Target, ribosomal protein S18 acetylase RimI from Ruminococcus: MANAADEVLISQASLDDIRELHEIEKHAFSAEKAATFEAFEYRITNFPQWFFKAESNGKIVGLIDGSSSDQPYITDKLYENGGGYDDSGENLLIYGLAVAPESRGNGIAHKLMSHLLTEAKKAGKKHVSLTCKESLIGFYEGMGYSNHGLSESVLGDVVSYDMELYL

Starting design, an 84-residue minibinder: SSEAEEKEARQRAALEAKMEELRRLRREVYRRRAEGGEPGEIGAIRARIERLLDDLERIVDTGPFADLKERVLALIRAAKAIPQ

The site spans strands and loops of the target. Binder helix 1 lies against target Pro72, Tyr73, His127, Tyr166 and the stretch from His148 to Glu152, and its arginines form salt bridges with target Glu152, Asp162 and Glu164. Binder helix 3 rests on target Leu150 and Glu152.

All structures here are computed, so every effect on binding is a prediction rather than a measurement. Each variant edits the binder and is compared with the current lead, initially the starting design.

## Variant 1: Arg31Met

Binder Arg31, in helix 1, only grazes target Tyr166. With methionine there, the variant ranks far worse. It has no reliable placement on the target, and the faint original contact does not explain so large a drop.

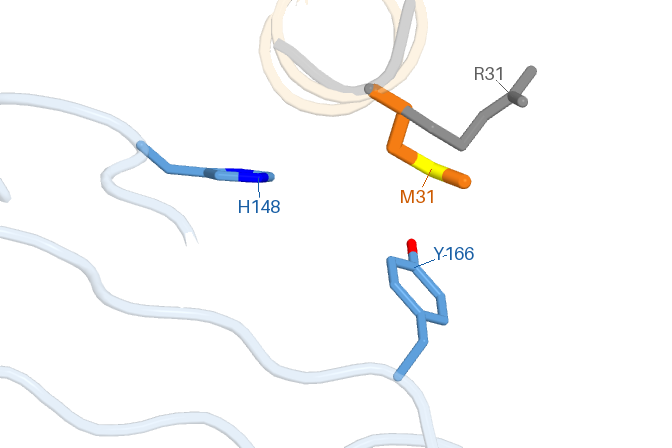
Arg31Met overlaid on the earlier pose near target His148 and Tyr166, with the old side chain gray, the new one orange and target residues blue. Each close-up shows one of several predicted models, with close polar atoms joined by dashes; only those that persist from model to model count as bonds in the text.

## Variant 2: Arg23Lys + Arg26Leu

In helix 1, binder Arg23 lies against target Tyr73 and pairs with Glu152. Binder Arg26 pairs with target Asp162 and hydrogen-bonds to the backbone of His148 and Leu150. Predicted affinity is far lower, and no dependable complex emerges. Lysine keeps the charge while leucine offers neither charge nor side-chain hydrogen bonds, so position 26 is the likelier cause, though the edits are not separated.

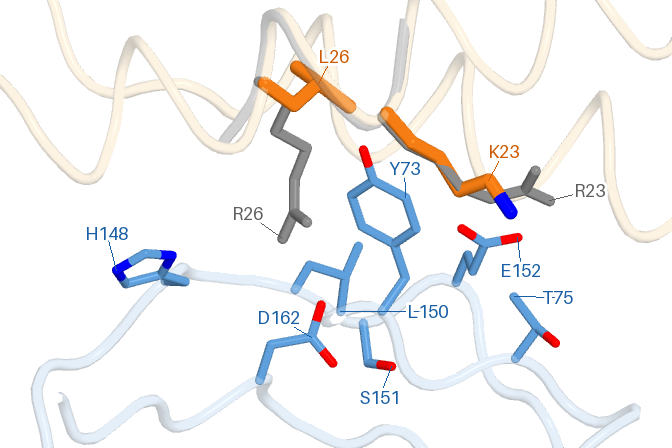
Arg23Lys + Arg26Leu overlaid on the earlier pose, with target Tyr73, His148, Leu150, Glu152 and Asp162.

## Variant 3: Tyr30Gln

The ring of binder Tyr30, in helix 1, covers target His148 and Gly149. Glutamine is predicted to impair binding severely. The binder's position becomes uncertain, probably because a flexible amide cannot replace a broad, flat ring against this strand.

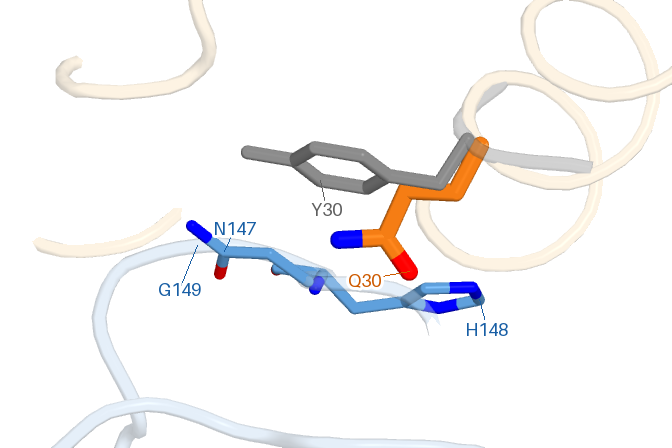
Tyr30Gln overlaid on the earlier pose, with target Asn147, His148 and Gly149.

## Variant 4: Arg24His + Ala81Gly

Binder Arg24, in helix 1, has no lasting target contact, while Ala81, in helix 3, touches target Leu150. The modelled interface deteriorates sharply, leaving no trustworthy contacts to inspect. Glycine removes a methyl group and may loosen the helix, but the histidine could also contribute.

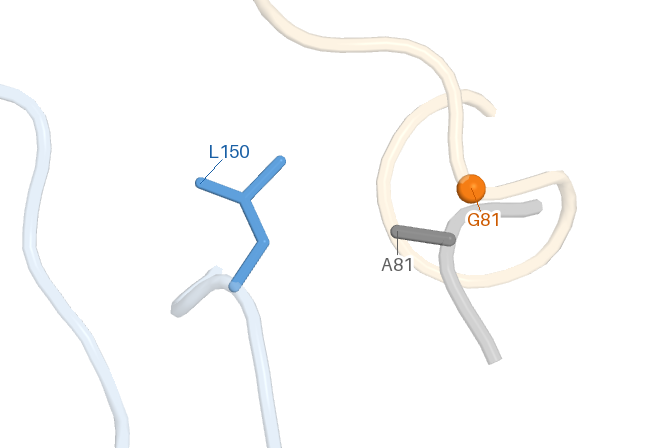
Ala81Gly overlaid on the earlier pose, beside target Leu150.

## Variant 5: Tyr30Val + Ala78Leu

Binder Tyr30 lies over target His148 and Gly149, and binder Ala78, in helix 3, meets target Glu152. The pair ranks far worse and finds no convincing placement. Valine may be too short to replace the ring, or leucine too bulky for the alanine's space.

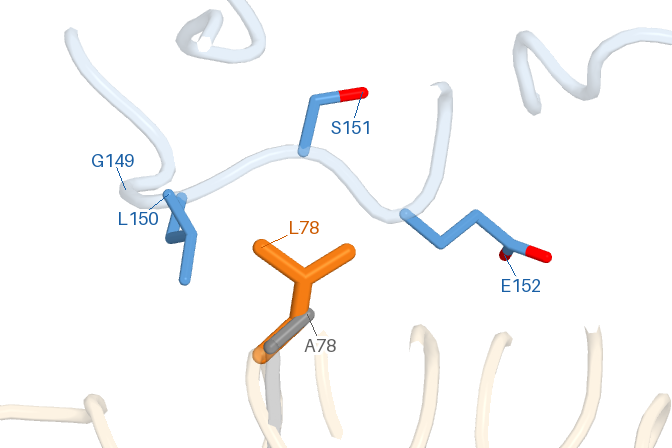
Ala78Leu overlaid on the earlier pose, with target Gly149, Leu150, Ser151 and Glu152.

## Variant 6: Arg24Ile + Ala78Asn

Binder Arg24 lacks a consistent target partner, and Ala78 sits against target Glu152. Predicted affinity is much lower, with the binding arrangement unresolved. Both new residues favor helices less than those they replace, which may matter, but neither edit can be singled out.

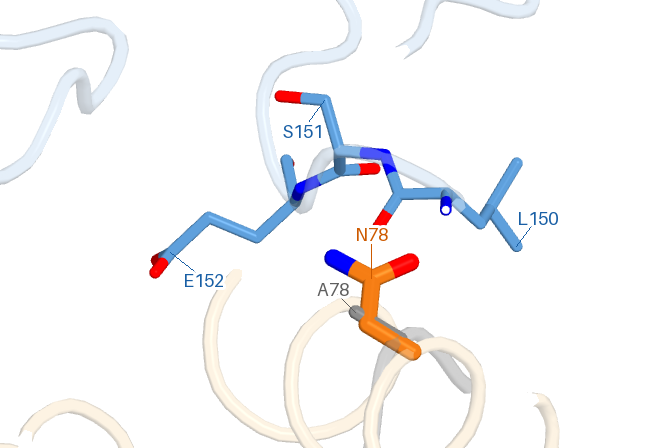
Ala78Asn overlaid on the earlier pose, with target Leu150, Ser151 and Glu152.

## Variant 7: Arg23Gly + Ala81Trp

Binder Arg23 contacts target Tyr73 and Glu152, and binder Ala81 contacts target Leu150. Together the edits are predicted to impair binding greatly, and the binder settles nowhere reliably. Glycine forfeits a salt bridge and tryptophan may crowd the target loop; either could be responsible.

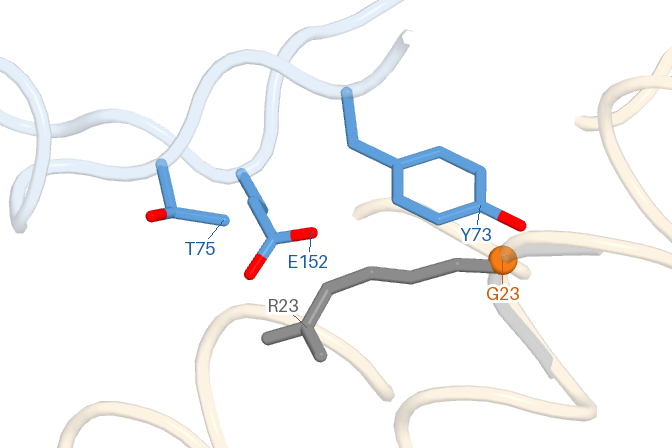
Arg23Gly overlaid on the earlier pose, with target Tyr73, Thr75 and Glu152.

## Variant 8: Ala34Asp

Binder Ala34, in helix 1, makes no persistent contact with the target. With aspartate, predicted affinity is far higher, and this variant becomes the current lead.

Asp34 hydrogen-bonds to target Ser146, His148 and Tyr166 and also rests against that tyrosine. The carboxylate probably suits this patch because it accepts hydrogen bonds from polar side chains that alanine cannot engage. Nearby, binder Arg31 now leans on target Tyr166 and binder Arg33 bonds to the backbone of target Asn147, while binder Tyr30 loses touch with target Gly149.

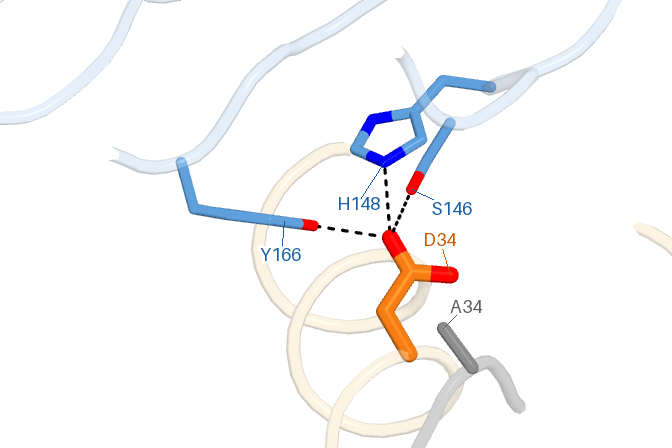
Ala34Asp with target Ser146, His148 and Tyr166.

## Variant 9: Arg24Lys

In the current lead, binder Arg24 just brushes target Asp70 and Pro72. The lysine variant ranks better, and the edit is carried forward. Lys24 sits against target Pro72, although binder Arg33 loses its bond to the target Asn147 backbone. The slimmer side chain may fit the proline ring more easily while keeping the positive charge.

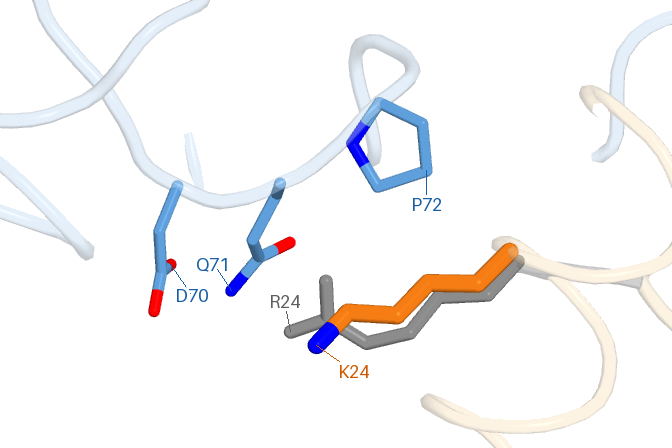
Arg24Lys with target Asp70, Gln71 and Pro72.

## Variant 10: Tyr30Lys

Binder Tyr30 now both rests on target His148 and hydrogen-bonds to its backbone. With lysine, the modelled interface deteriorates badly and no clear pose remains. As with glutamine, a flexible chain seems a poor substitute for a rigid ring bearing a hydroxyl.

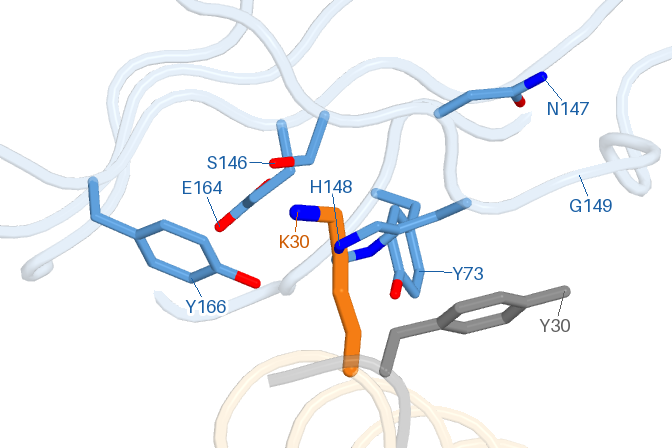
Tyr30Lys overlaid on the earlier pose, with target residues including Asn147, His148 and Gly149.

## Variant 11: Arg27Leu + Tyr30Arg

Binder Arg27, in helix 1, nestles against target Pro72, Tyr73 and His127. It forms a salt bridge with target Glu164 and hydrogen-bonds to Asn91, His127 and the Pro72 backbone. Binder Tyr30 holds target His148. The variant ranks far worse and cannot be placed with confidence. Losing the arginine's polar network is a plausible cause, but removing the tyrosine may be enough by itself.

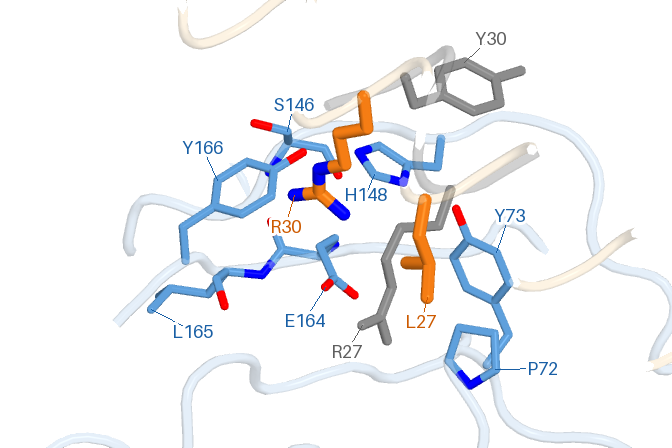
Arg27Leu + Tyr30Arg overlaid on the earlier pose, with target Pro72, Tyr73, His148, Glu164 and Tyr166.

## Variant 12: Ser2Asp + Asp34Arg

Binder Ser2, at the start of helix 1, has no regular target contact, whereas Asp34 bonds to target Ser146, His148 and Tyr166. Predicted affinity is far lower, without a credible bound arrangement. Replacing a compact hydrogen-bond acceptor with a long, positive donor at position 34 is the likelier cause, though that edit is not tested alone.

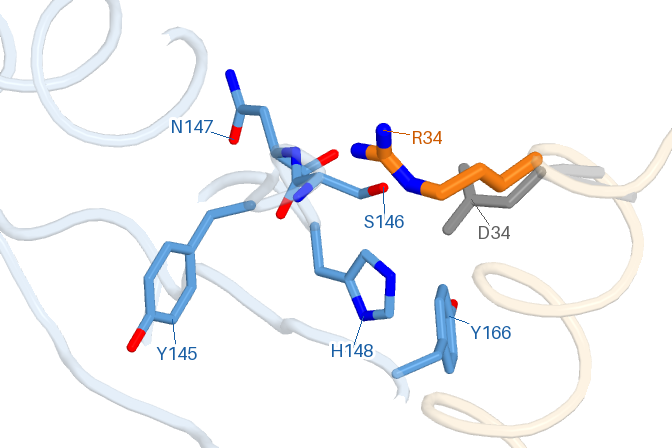
Asp34Arg overlaid on the earlier pose, with target Ser146, Asn147, His148 and Tyr166.

## Variant 13: Arg31Met + Ile82Leu

Binder Arg31 leans on target Tyr166, while binder Ile82, in a loop, has no stable target partner. The modelled interface improves, and both edits join the current lead.

Met31 fits against target His127 and Tyr166, and Leu82 still makes no lasting contact. Binder Arg33 gains hydrogen bonds to target Ser146 and the Asn147 backbone. A flexible nonpolar chain plausibly suits those aromatic rings, yet the same edit ranks far worse in variant 1. Asp34 may now anchor this part of the helix so that methionine can pack, but Lys24 or Leu82 could also account for the difference.

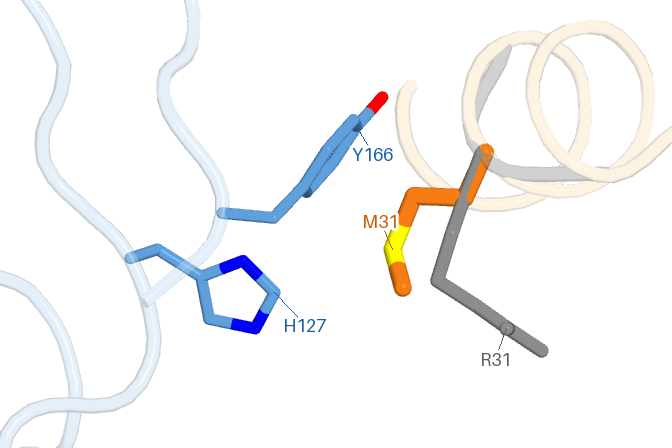
Arg31Met with target His127 and Tyr166.

## Variant 14: Glu20Phe

Binder Glu20, in helix 1, hydrogen-bonds to target Gln71. Predicted affinity is essentially unchanged with phenylalanine, so the current lead keeps glutamate.

Phe20 lies along target Asp70, Gln71 and Pro72. Binder Arg23 gains a hydrogen bond to target Gln71, and the backbone of binder Arg27 gains one to target Tyr73. Binder Arg71 is no longer near the like-charged target Lys77, and binder Ala78 loses contact with target Glu152. The gains and losses may roughly cancel.

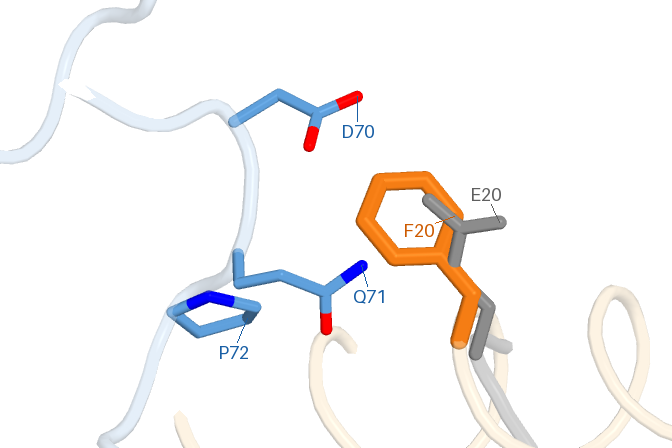
Glu20Phe with target Asp70, Gln71 and Pro72.

## Variant 15: Met31Glu

Binder Met31 touches the rings of target His127 and Tyr166. Glutamate is predicted to impair binding heavily, and the complex is no longer well defined. A carboxylate probably pays to shed water against these rings, and may be repelled by binder Asp34 or target Glu164.

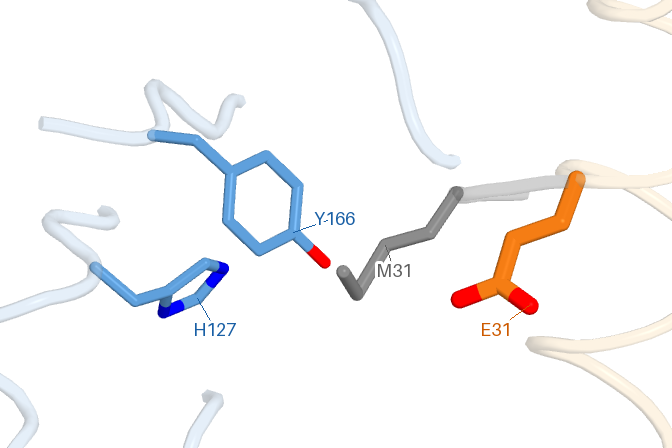
Met31Glu with target His127 and Tyr166.

## Variant 16: Arg26Leu

Binder Arg26 touches target Tyr73, pairs with Asp162 and bonds to the backbone of His148 and Leu150. Leucine ranks far worse, giving no reliable pose. This isolates an edit from variant 2, now in a later lead, and suggests that nonpolar bulk cannot replace the arginine's charge and hydrogen bonds.

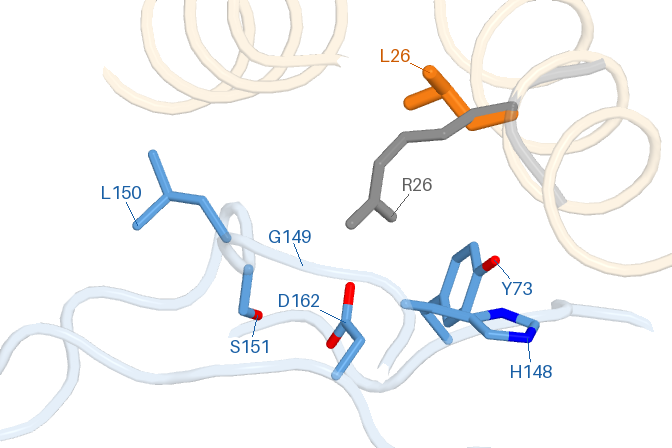
Arg26Leu overlaid on the earlier pose, with target Tyr73, His148, Leu150 and Asp162.

## Variant 17: Arg26Ser

A small polar residue replaces binder Arg26, the link to target Asp162 and the His148 and Leu150 backbone. Predicted affinity is much lower, and the placement is uncertain. Serine can hydrogen-bond, but it is uncharged and probably too short to span these partners.

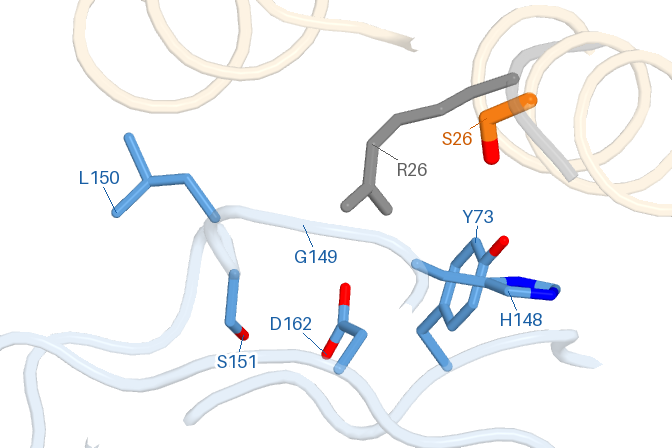
Arg26Ser overlaid on the earlier pose, with target Tyr73, His148, Leu150 and Asp162.

## Variant 18: Arg23Ser + Arg26Val

Binder Arg23 lies against target Pro72 and Thr75 and pairs with Glu152, while binder Arg26 engages target Tyr73, His148, Leu150 and Asp162. The modelled interface deteriorates greatly, with no dependable contacts to read. Neither new residue can form a salt bridge. Losing Arg26 may suffice, so the cost at position 23 stays unknown.

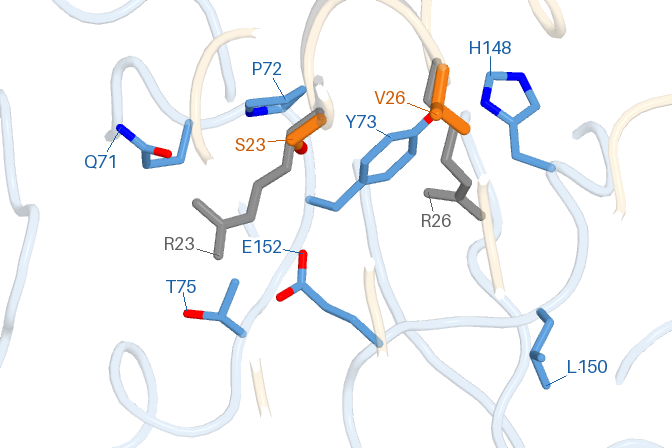
Arg23Ser + Arg26Val overlaid on the earlier pose, with target Pro72, Tyr73, Thr75, His148, Leu150 and Glu152.

## Final design

The best design is variant 13, which carries Arg24Lys + Arg31Met + Ala34Asp + Ile82Leu. It ranks far better than the starting design, and its interface is predicted with confidence.

Final sequence: SSEAEEKEARQRAALEAKMEELRKLRREVYMRRDEGGEPGEIGAIRARIERLLDDLERIVDTGPFADLKERVLALIRAAKALPQ

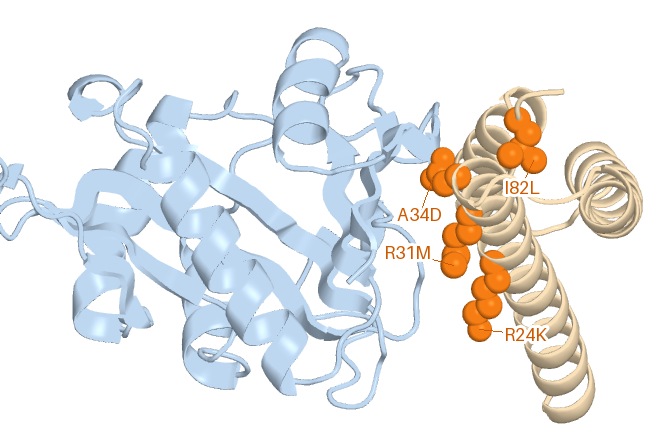
The whole final complex, with the target pale blue, the binder pale orange and side chains that differ from the start as orange spheres.

## What this target wants

The predictions favor an interface carried mainly by binder helix 1, with the clearest evidence at positions 26, 30 and 34. Position 26 favors arginine, which reaches both target Asp162 and the nearby backbone. Position 30 favors tyrosine against target His148. Aspartate at position 34, facing target Ser146 and Tyr166, gives the largest predicted gain.

Binder Arg23 and Arg27 pair with target Glu152 and Glu164, respectively, and look worth keeping, though neither is edited alone. Lysine is preferred to arginine at binder position 24, beside target Pro72. Methionine at position 31 fits target His127 and Tyr166, but is favored only in the design that also has Lys24, Asp34 and Leu82. Position 20 accepts glutamate or phenylalanine about equally.

The predictions argue against short or nonpolar residues at binder position 26, flexible polar chains at 30 and glutamate at 31. Arginine at 34 and replacements for the helix 3 alanines at 78 and 81 also look risky, although that evidence comes only from paired edits.